# A helical minibinder against a cyanobacterial DUF1499 protein

The surface to be covered was made mostly of loops, with a stretch of beta strand among them. It offered exposed hydrophobic side chains alongside acidic ones, and it belonged to a DUF1499 domain-containing protein from Cyanobacteriota.

Here is the target: MAKAVPLPPLPSQGLHLASLLHFSGSRPDNLGVTSGELAPCPSSPNCVSSQSSDLEHKTAPLPIQESPNQAIQRLQEILEAQDNAEIITAEPDYLYAEFTSNIMGFVDDVEFWADTDENVIQVRSASRLGESDLGVNRQRVESIRAKFAPELS

And here is the 93-residue starting binder: QREDELIIAIARFLFYLYDEYGEDKREEMEEQFRRMADFFSEEDLEEFGMTEDQFERFLDRVFRYFMRNPRRAGDNAEELRRYFQREYRRARR

A model of the two together, with the target as the first chain:
């Protein structure tokens, strides 16, 4: 049976429509850092990772020009300014947030890890559902990268 | 922008449906996609500058384009986005 028709999103609050919960999927169980690595991307193109080597999934890590903890705190502030982001886990060297799309309520999971061995912030941004995200995960990482960069240009 | 949000939502829904149904269940996929119009009230569609009839025709055109080659659509997200944008603007006339 079809589910109830979704309500329009509330523009000023960015609230997710309750009837779109079927598109939110389930929070994955492979979050976090294991043996110095964020989870690999699946074969689907709706994932980018700074630790992937293939062109479809790879993205650049974020540079660190401060202490790892300060870098993570700055990222936390960037995410807190965004209406569609909800921080789920915040640790001195690790940050995990859910991003929810406005119309259909698709959820993407975004992780940042301060990798002190490589002196970078490793990043993974991945959709829960579907095959393609029309580049949303890559665009998100690039947008955050721009806000994370100092005002150099 | 509301236009880009709608286009991305439609495309992600198509990819979601294709992943769930696949080529073996194309008729079921089409049925579910066509029900997308039920998600939008008349007021919602006014925001996008469309009547219900215009929206249904827009959905039909983008569905047919996607189903010509769903693998190519996944590999060429920017081409897909541009096609959907063109059809969106065409539907509003």
């Amino acid at each position: 049976m079809a589910k109830a028709v979704p309500l329009p999103p509330l523009p000023s609050q960015g609230l997710h429509l309750a009837s779109l919960l079927h598109f939110s999927g389930s929070r994955p169980d492979n979050l976090g850092v294991t043996s110095g690595e964020l989870a690999p991307c699946p074969s689907s193109p709706n994932c980018v990772s700074s630790q992937s080597s293939d062109l479809e999934h790879k993205t650049a890590p974020l540079p660190i020009q401060e202490s790892p903890n300060q870098a993570i705190q700055r990222l936390q502030e960037i995410l807190e300014a965004q209406d569609n982001a909800e921080i789920i886990t915040a640790e001195p060297d690790y940050l995990y947030a859910e991003f929810t799309s406005n119309i259909m309520g698709f959820v993407d999971d975004v992780e940042f890890w301060a990798d002190t061995d490589e002196n970078v912030i490793q990043v993974r941004s991945a959709s829960r559902l579907g095959e393609s995200d029309l580049g949303v995960n890559r665009q998100r990482v690039e947008s955050i990268r721009a806000k994370f960069a100092p005002e150099l240009s | 922008q509301r236009e880009d949000e709608l286009i991305i939502a439609i495309a992600r829904f198509l990819f979601y449906l294709y992943d769930e149904y696949g080529e073996d269940k194309r008729e079921e996929m089409e049925e579910q996609f066509r029900r997308m119009a039920d998600f939008f009230s008349e007021e919602d569609l006014e925001e996008f500058g469309m009547t219900e009839d215009q929206f249904e025709r827009f959905l039909d055109r983008v569905f047919r384009y996607f189903m010509r080659n769903p693998r190519r659509a996944g590999d060429n997200a920017e081409e897909l986005r541009r096609y959907f944008q063109r059809e969106y603007r065409r539907a509003r006339r």

Every structure was computed, and every verdict on binding was a prediction drawn from a modeled interface, with nothing measured.

At the outset, the binder's first helix made most of the contacts. Its Leu6, Ala9, Phe13 and Tyr16 ran along a hydrophobic patch formed by the target's Ile103, Met104, Phe23, Phe106 and Leu129. Binder Arg12 formed a salt bridge with target Asp108 and a hydrogen bond to Ser127, while binder Ala11, Phe15 and Ala77 gathered around target Leu134. Each candidate was compared with its parent, the best design up to that point.

## The hydrophobic patch and its surroundings

We began with Tyr16→Arg and Phe48→Met on the binder, and predicted affinity fell far below the parent's. Tyr16 had rested against the target's Phe23, Phe106 and Leu129, whereas Phe48 had only grazed Ile103. The candidate yielded no reliable pose, so there were no new contacts to inspect. Putting a charge where an aromatic ring had met hydrophobic neighbors was the likelier problem, though the replacements were not tested separately.

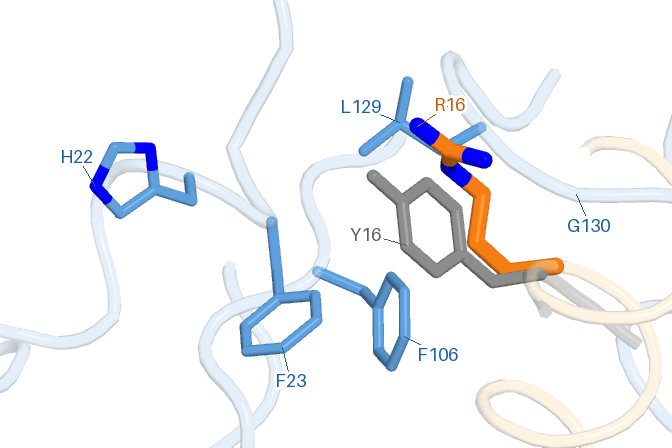
Tyr16→Arg laid onto the parent's pose, with the old side chain gray, the new one orange, and target residues including Phe23, Phe106 and Leu129 blue. These views use one predicted model apiece and draw its polar contacts as dashes; the text goes by what most predictions agree on, which may be fewer bonds.

Next came Phe39→Gln: a better binder, by prediction. In the second helix, the phenylalanine had made no lasting contact with the target, but the glutamine reached target Leu20. The pose shifted, bringing binder Phe13 against target Phe106 and loosening binder Glu5's packing against target Asn102. The benefit could have come from the new contact or from removing a bulky ring. This candidate became the parent.

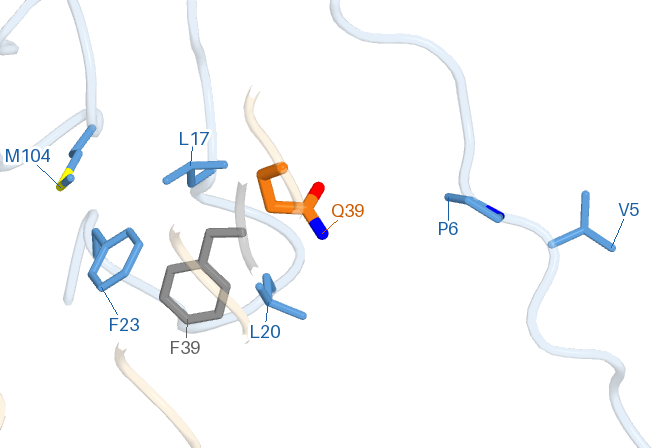
Phe39→Gln, with target residues including Leu17, Leu20, Phe23 and Met104.

With Gln39→Ala, modeled binding was likely on par with the parent's. Alanine gave up Leu20 and only brushed target Gly14, while binder Glu5 settled back against Asn102. Since alanine served about as well as glutamine, the earlier gain probably owed more to losing phenylalanine than to touching Leu20. Gln39 stayed.

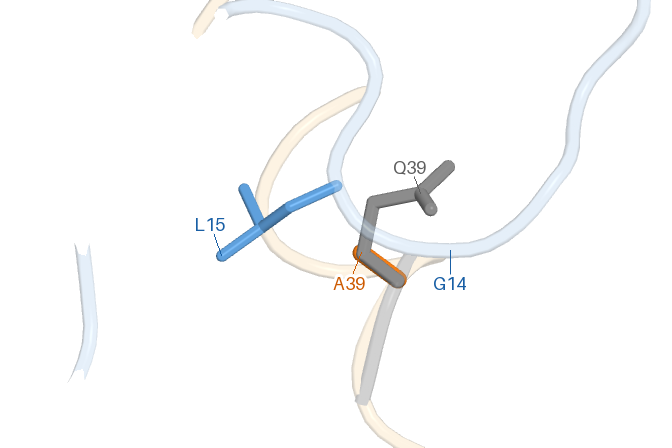
Gln39→Ala near target Gly14 and Leu15, with the parent laid onto the new pose.

Asp53→Glu was predicted to leave the binder about equally potent. Neither side chain, out on the fourth helix, held a contact with the target, and the charge was unchanged. Binder Phe13 lost its contact with Phe106 at no evident cost, and the parent was kept.

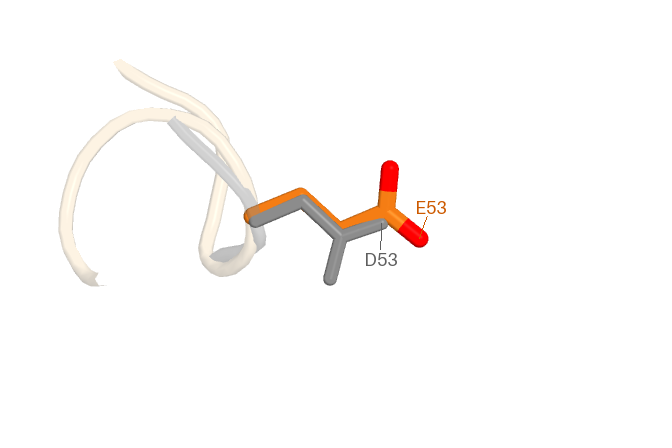
Asp53→Glu, with the parent laid onto the new pose and no target residue near enough to draw.

The following candidate carried Ala9→Tyr, and its computed affinity dropped sharply. Ala9 had nestled against the target's Ile103 and Met104, and with tyrosine no trustworthy pose emerged. The natural inference was crowding: a methyl group fitted where the first helix lay close to the target, and a large ring did not. Ala9 remained.

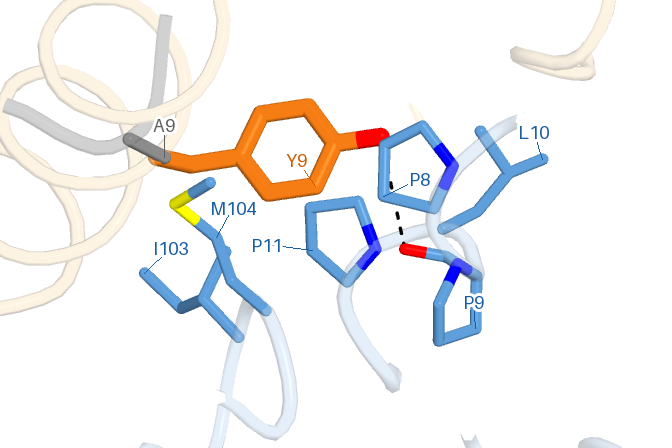
Ala9→Tyr, with target Ile103, Met104 and the stretch from Pro8 to Pro11.

## Around Glu131 and the edges of the interface

Then came Gly74→Arg: a stronger binder in the model. The glycine, in the fifth helix, had offered the target nothing. Arginine lay against target Pro45 and Glu131 and formed a salt bridge with the latter, so both its length and its positive charge seemed to suit this acidic loop. The pose also moved. Binder Tyr21 made a hydrogen bond to the backbone of target Val5, binder Leu80 met Leu134, and binder Glu5 packed against Asn102 again. Arg74 was carried forward.

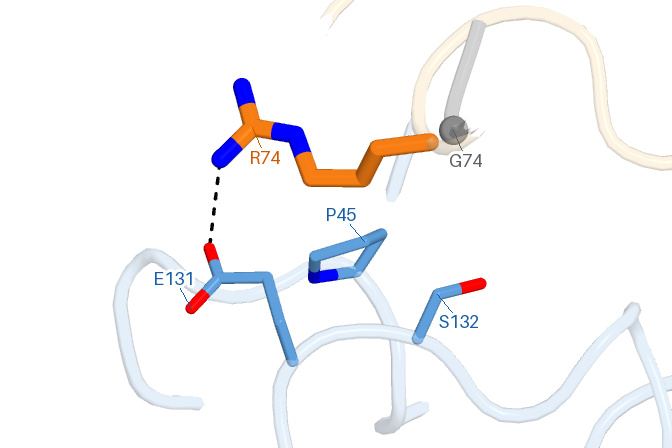
Gly74→Arg, with target Pro45, Glu131 and Ser132.

With Ala11→Gly and Glu47→Gln together, predicted binding was likely tighter than the parent's. Ala11 had leaned on target Leu134, which glycine scarcely reached. In the third helix, Glu47 had made no stable contact, and the neutral glutamine just skimmed target Leu15 and Leu17. Binder Arg81 gained Leu134, while Glu5's packing against Asn102 and Phe15's against Glu131 lapsed. These contacts did not clearly explain the gain, and neither replacement could claim it alone. Both entered the parent.

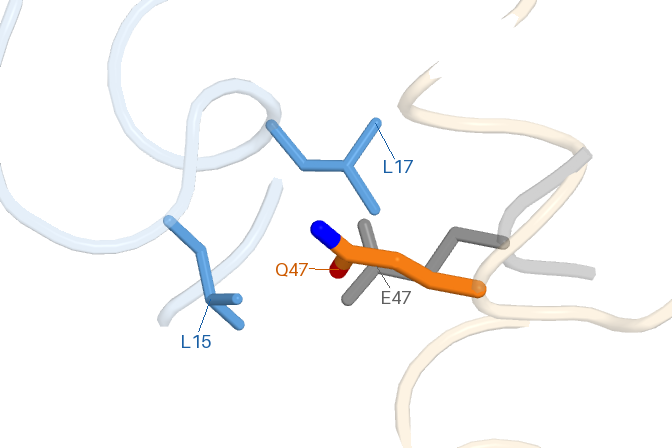
Glu47→Gln, with target Leu15 and Leu17.

Asp53→Glu, tried on this newer parent, was expected to make the binder neither more nor less potent. The position still lay out of contact with the target, so an extra methylene had nothing to engage. It was not adopted.

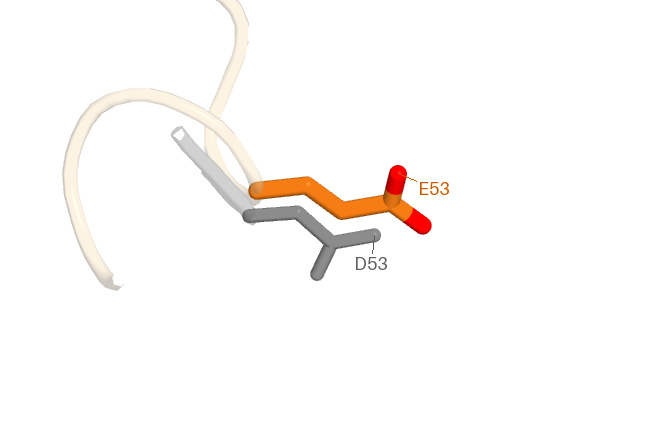
Asp53→Glu, with no target residue close enough to be shown.

The next candidate combined Asp19→Ser with Arg81→Val, and predicted affinity rose above the parent's. Asp19 had touched target Gly130 while holding its negative charge close to Glu131. Serine kept the contact and removed that charge. In the sixth helix, valine took over arginine's contact with Leu134, giving the leucine a purely hydrophobic neighbor. Elsewhere, binder Ile8 moved from target Val136 to Leu134, Phe13 regained Phe106, and Phe15 regained Glu131. Relief of repulsion and better hydrophobic matching were both plausible, but their shares could not be separated. The pair was carried forward.

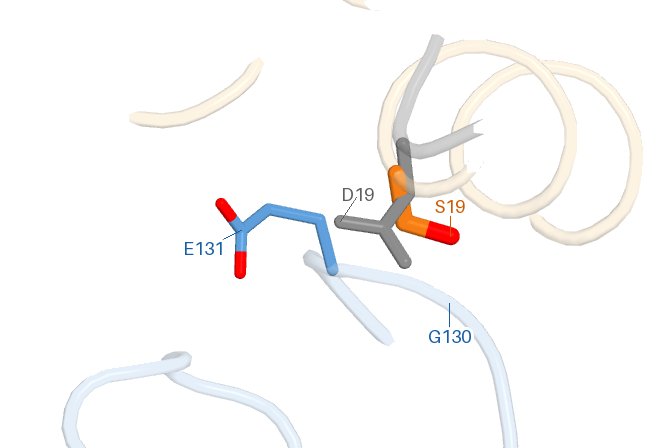
Asp19→Ser, with target Gly130 and Glu131.

## Around Leu134 and beyond

Ile7→Val came next: no real change in predicted binding. Both side chains sat in the first helix at the very limit of contact with target Leu134, so trimming a carbon presumably removed little. The pose shifted and binder Gln39 picked up target Leu20 again, but the parent stood.

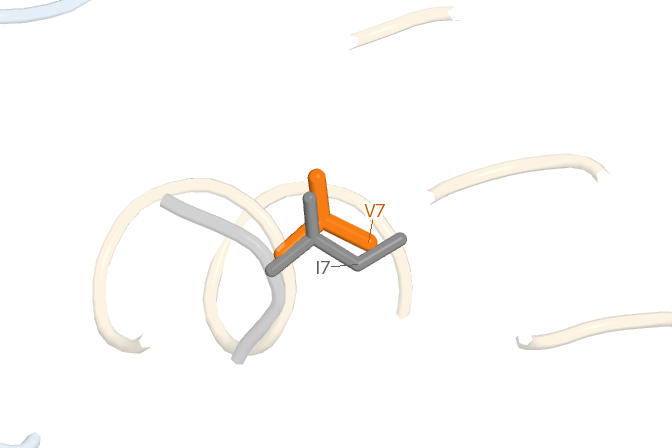
Ile7→Val, with no target residue within drawing range.

With Asp53→Glu and Ala77→Pro, the binder was computed to hold about as tightly as its parent. Position 53 again stayed clear of the target. Proline, in the sixth helix, preserved alanine's contact with Leu134, although binder Val81 lost its own. Neither replacement was kept.

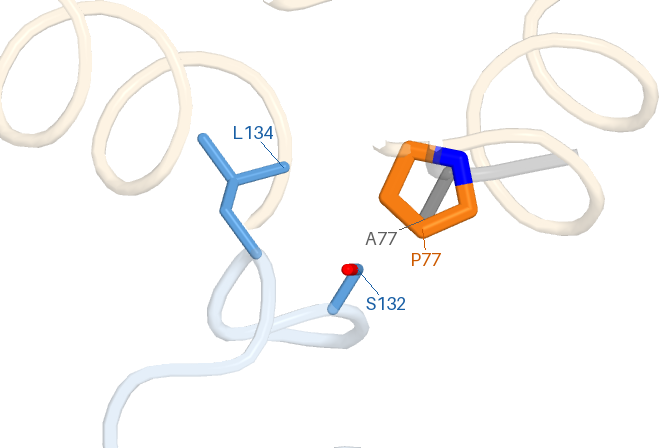
Ala77→Pro, with target Ser132 and Leu134.

Arg2→Leu with Ala77→Pro was predicted to leave potency much as it was. Near the binder's amino terminus, neither arginine nor leucine engaged the target, so the added hydrophobic surface went unused. Proline again met Leu134, and binder Glu5 recovered its packing against Asn102. The parent was unchanged.

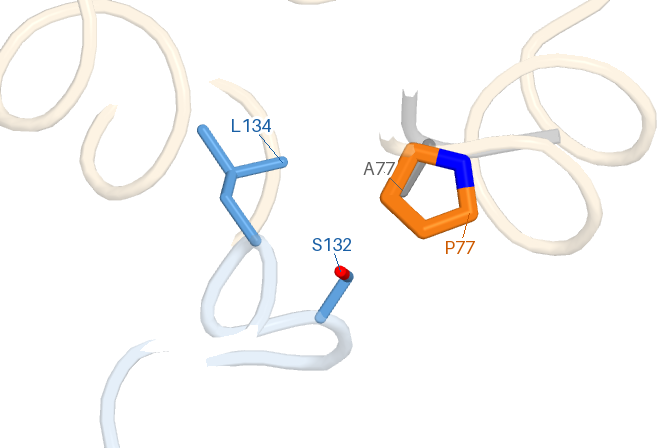
Ala77→Pro beside target Ser132 and Leu134, in the candidate that also carried Arg2→Leu.

Another candidate carried Ala77→Thr and Leu80→Trp, and its modeled affinity was far lower than the parent's. Threonine retained the contact with target Leu134, and tryptophan pressed against that leucine where Leu80 had been only marginally in touch. Meanwhile, binder Val81 lost Leu134 and Phe13 lost Phe106. Each of those losses had been tolerated before, so they hardly accounted for the drop. Extra bulk around Leu134 may have disturbed the fit, though the fault could lie with either replacement or both. The pair was discarded.

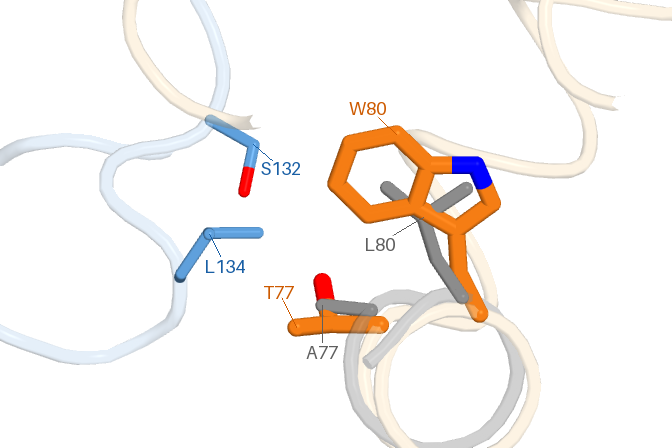
Ala77→Thr and Leu80→Trp, with target Ser132 and Leu134.

Then Ala77→Pro was tried alone: essentially no change in predicted binding. The contact with Leu134 survived, while binder Phe40 slipped off target Met104. Proline often disrupts helices, but this position appeared to tolerate its compact, nonpolar ring. With nothing gained, Ala77 stayed.

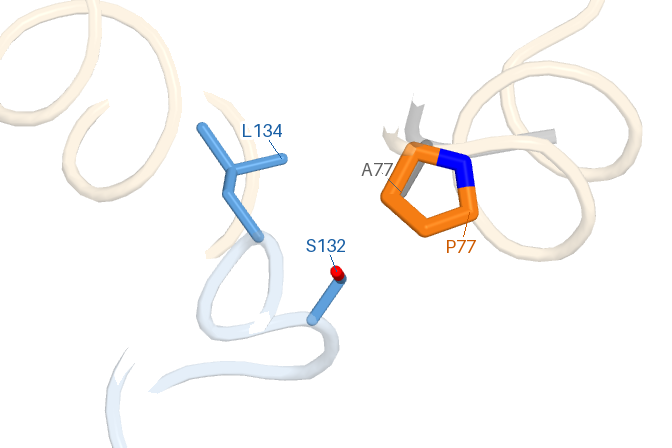
Ala77→Pro as a single replacement, with target Ser132 and Leu134.

With Gly11→Asn and Leu80→Tyr, predicted binding was likely looser than the parent's. Asparagine, like glycine, hardly reached Leu134, while tyrosine made fuller contact with it than leucine had. But the pose shifted: binder Ile8 left Leu134, and Phe15 and Tyr18 both left Glu131. A large ring at position 80 had again accompanied a decline, suggesting that it displaced useful contacts, although Asn11 may have contributed. Neither was retained.

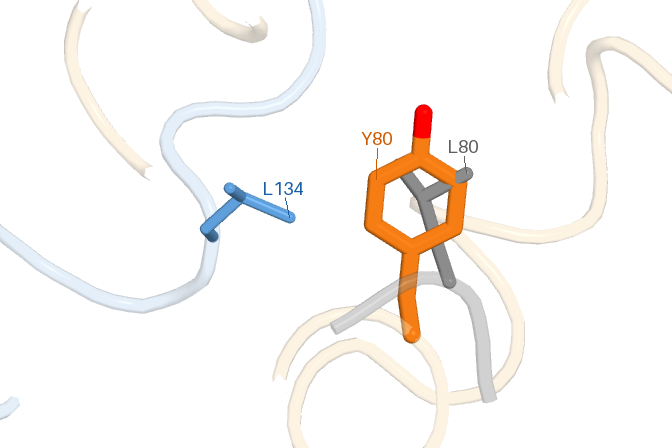
Leu80→Tyr, with target Leu134.

Glu23→Ala with Gln32→Ala was expected to leave the binder about as potent as its parent. Position 23, in a binder loop, made no persistent contact before or after. Gln32, in the second helix, had only flicked target Leu7, and alanine fell short of it. Both side chains seemed dispensable for the interface, and the parent was kept.

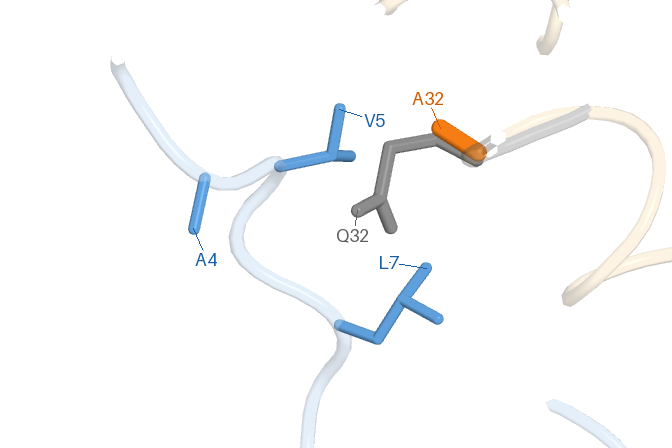
Gln32→Ala, with target Ala4, Val5 and Leu7.

## The interface as a whole

The best design was the candidate that introduced Asp19→Ser and Arg81→Val, having inherited Phe39→Gln, Gly74→Arg, Ala11→Gly and Glu47→Gln. It was predicted to bind far better than the starting design, with a confidently modeled interface.

Its sequence was: QREDELIIAIGRFLFYLYSEYGEDKREEMEEQFRRMADQFSEEDLEQFGMTEDQFERFLDRVFRYFMRNPRRARDNAEELVRYFQREYRRARR

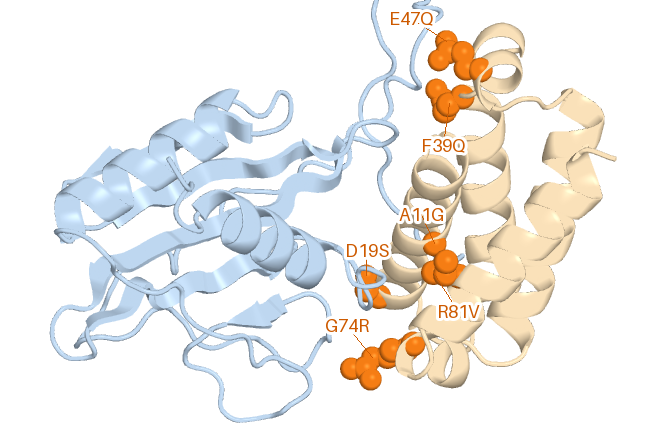
The final complex, with the target pale blue, the binder pale orange, and side chains that differ from the start as orange spheres.

So what did this target want? The predictions favored a first helix fitted closely to the hydrophobic patch, with a small side chain at binder position 9 against Ile103 and Met104, and aromatic rings at 13 and 16 against Phe23 and Phe106. Binder Leu6, Met36, Phe40 and Phe48 completed that packing. Binder Arg12 kept its links to target Asp108 and Ser127, and Glu5 its hydrogen bond to Asn102, although neither was itself replaced.

At target Glu131, the models favored a long, positive side chain from binder position 74 and, less certainly, a neutral one at 19. Target Leu134 was best served by binder Ile8 and Phe15, with compact nonpolar residues at 77 and 81. At position 39, glutamine or alanine was preferable to phenylalanine, while the replacements tried at 2, 7, 23, 32 and 53 made little difference.

The clearest thing to avoid was a bulky ring at binder position 9. On the weaker evidence of paired replacements, the predictions also argued against a charge in place of Tyr16 and a large aromatic side chain at 80.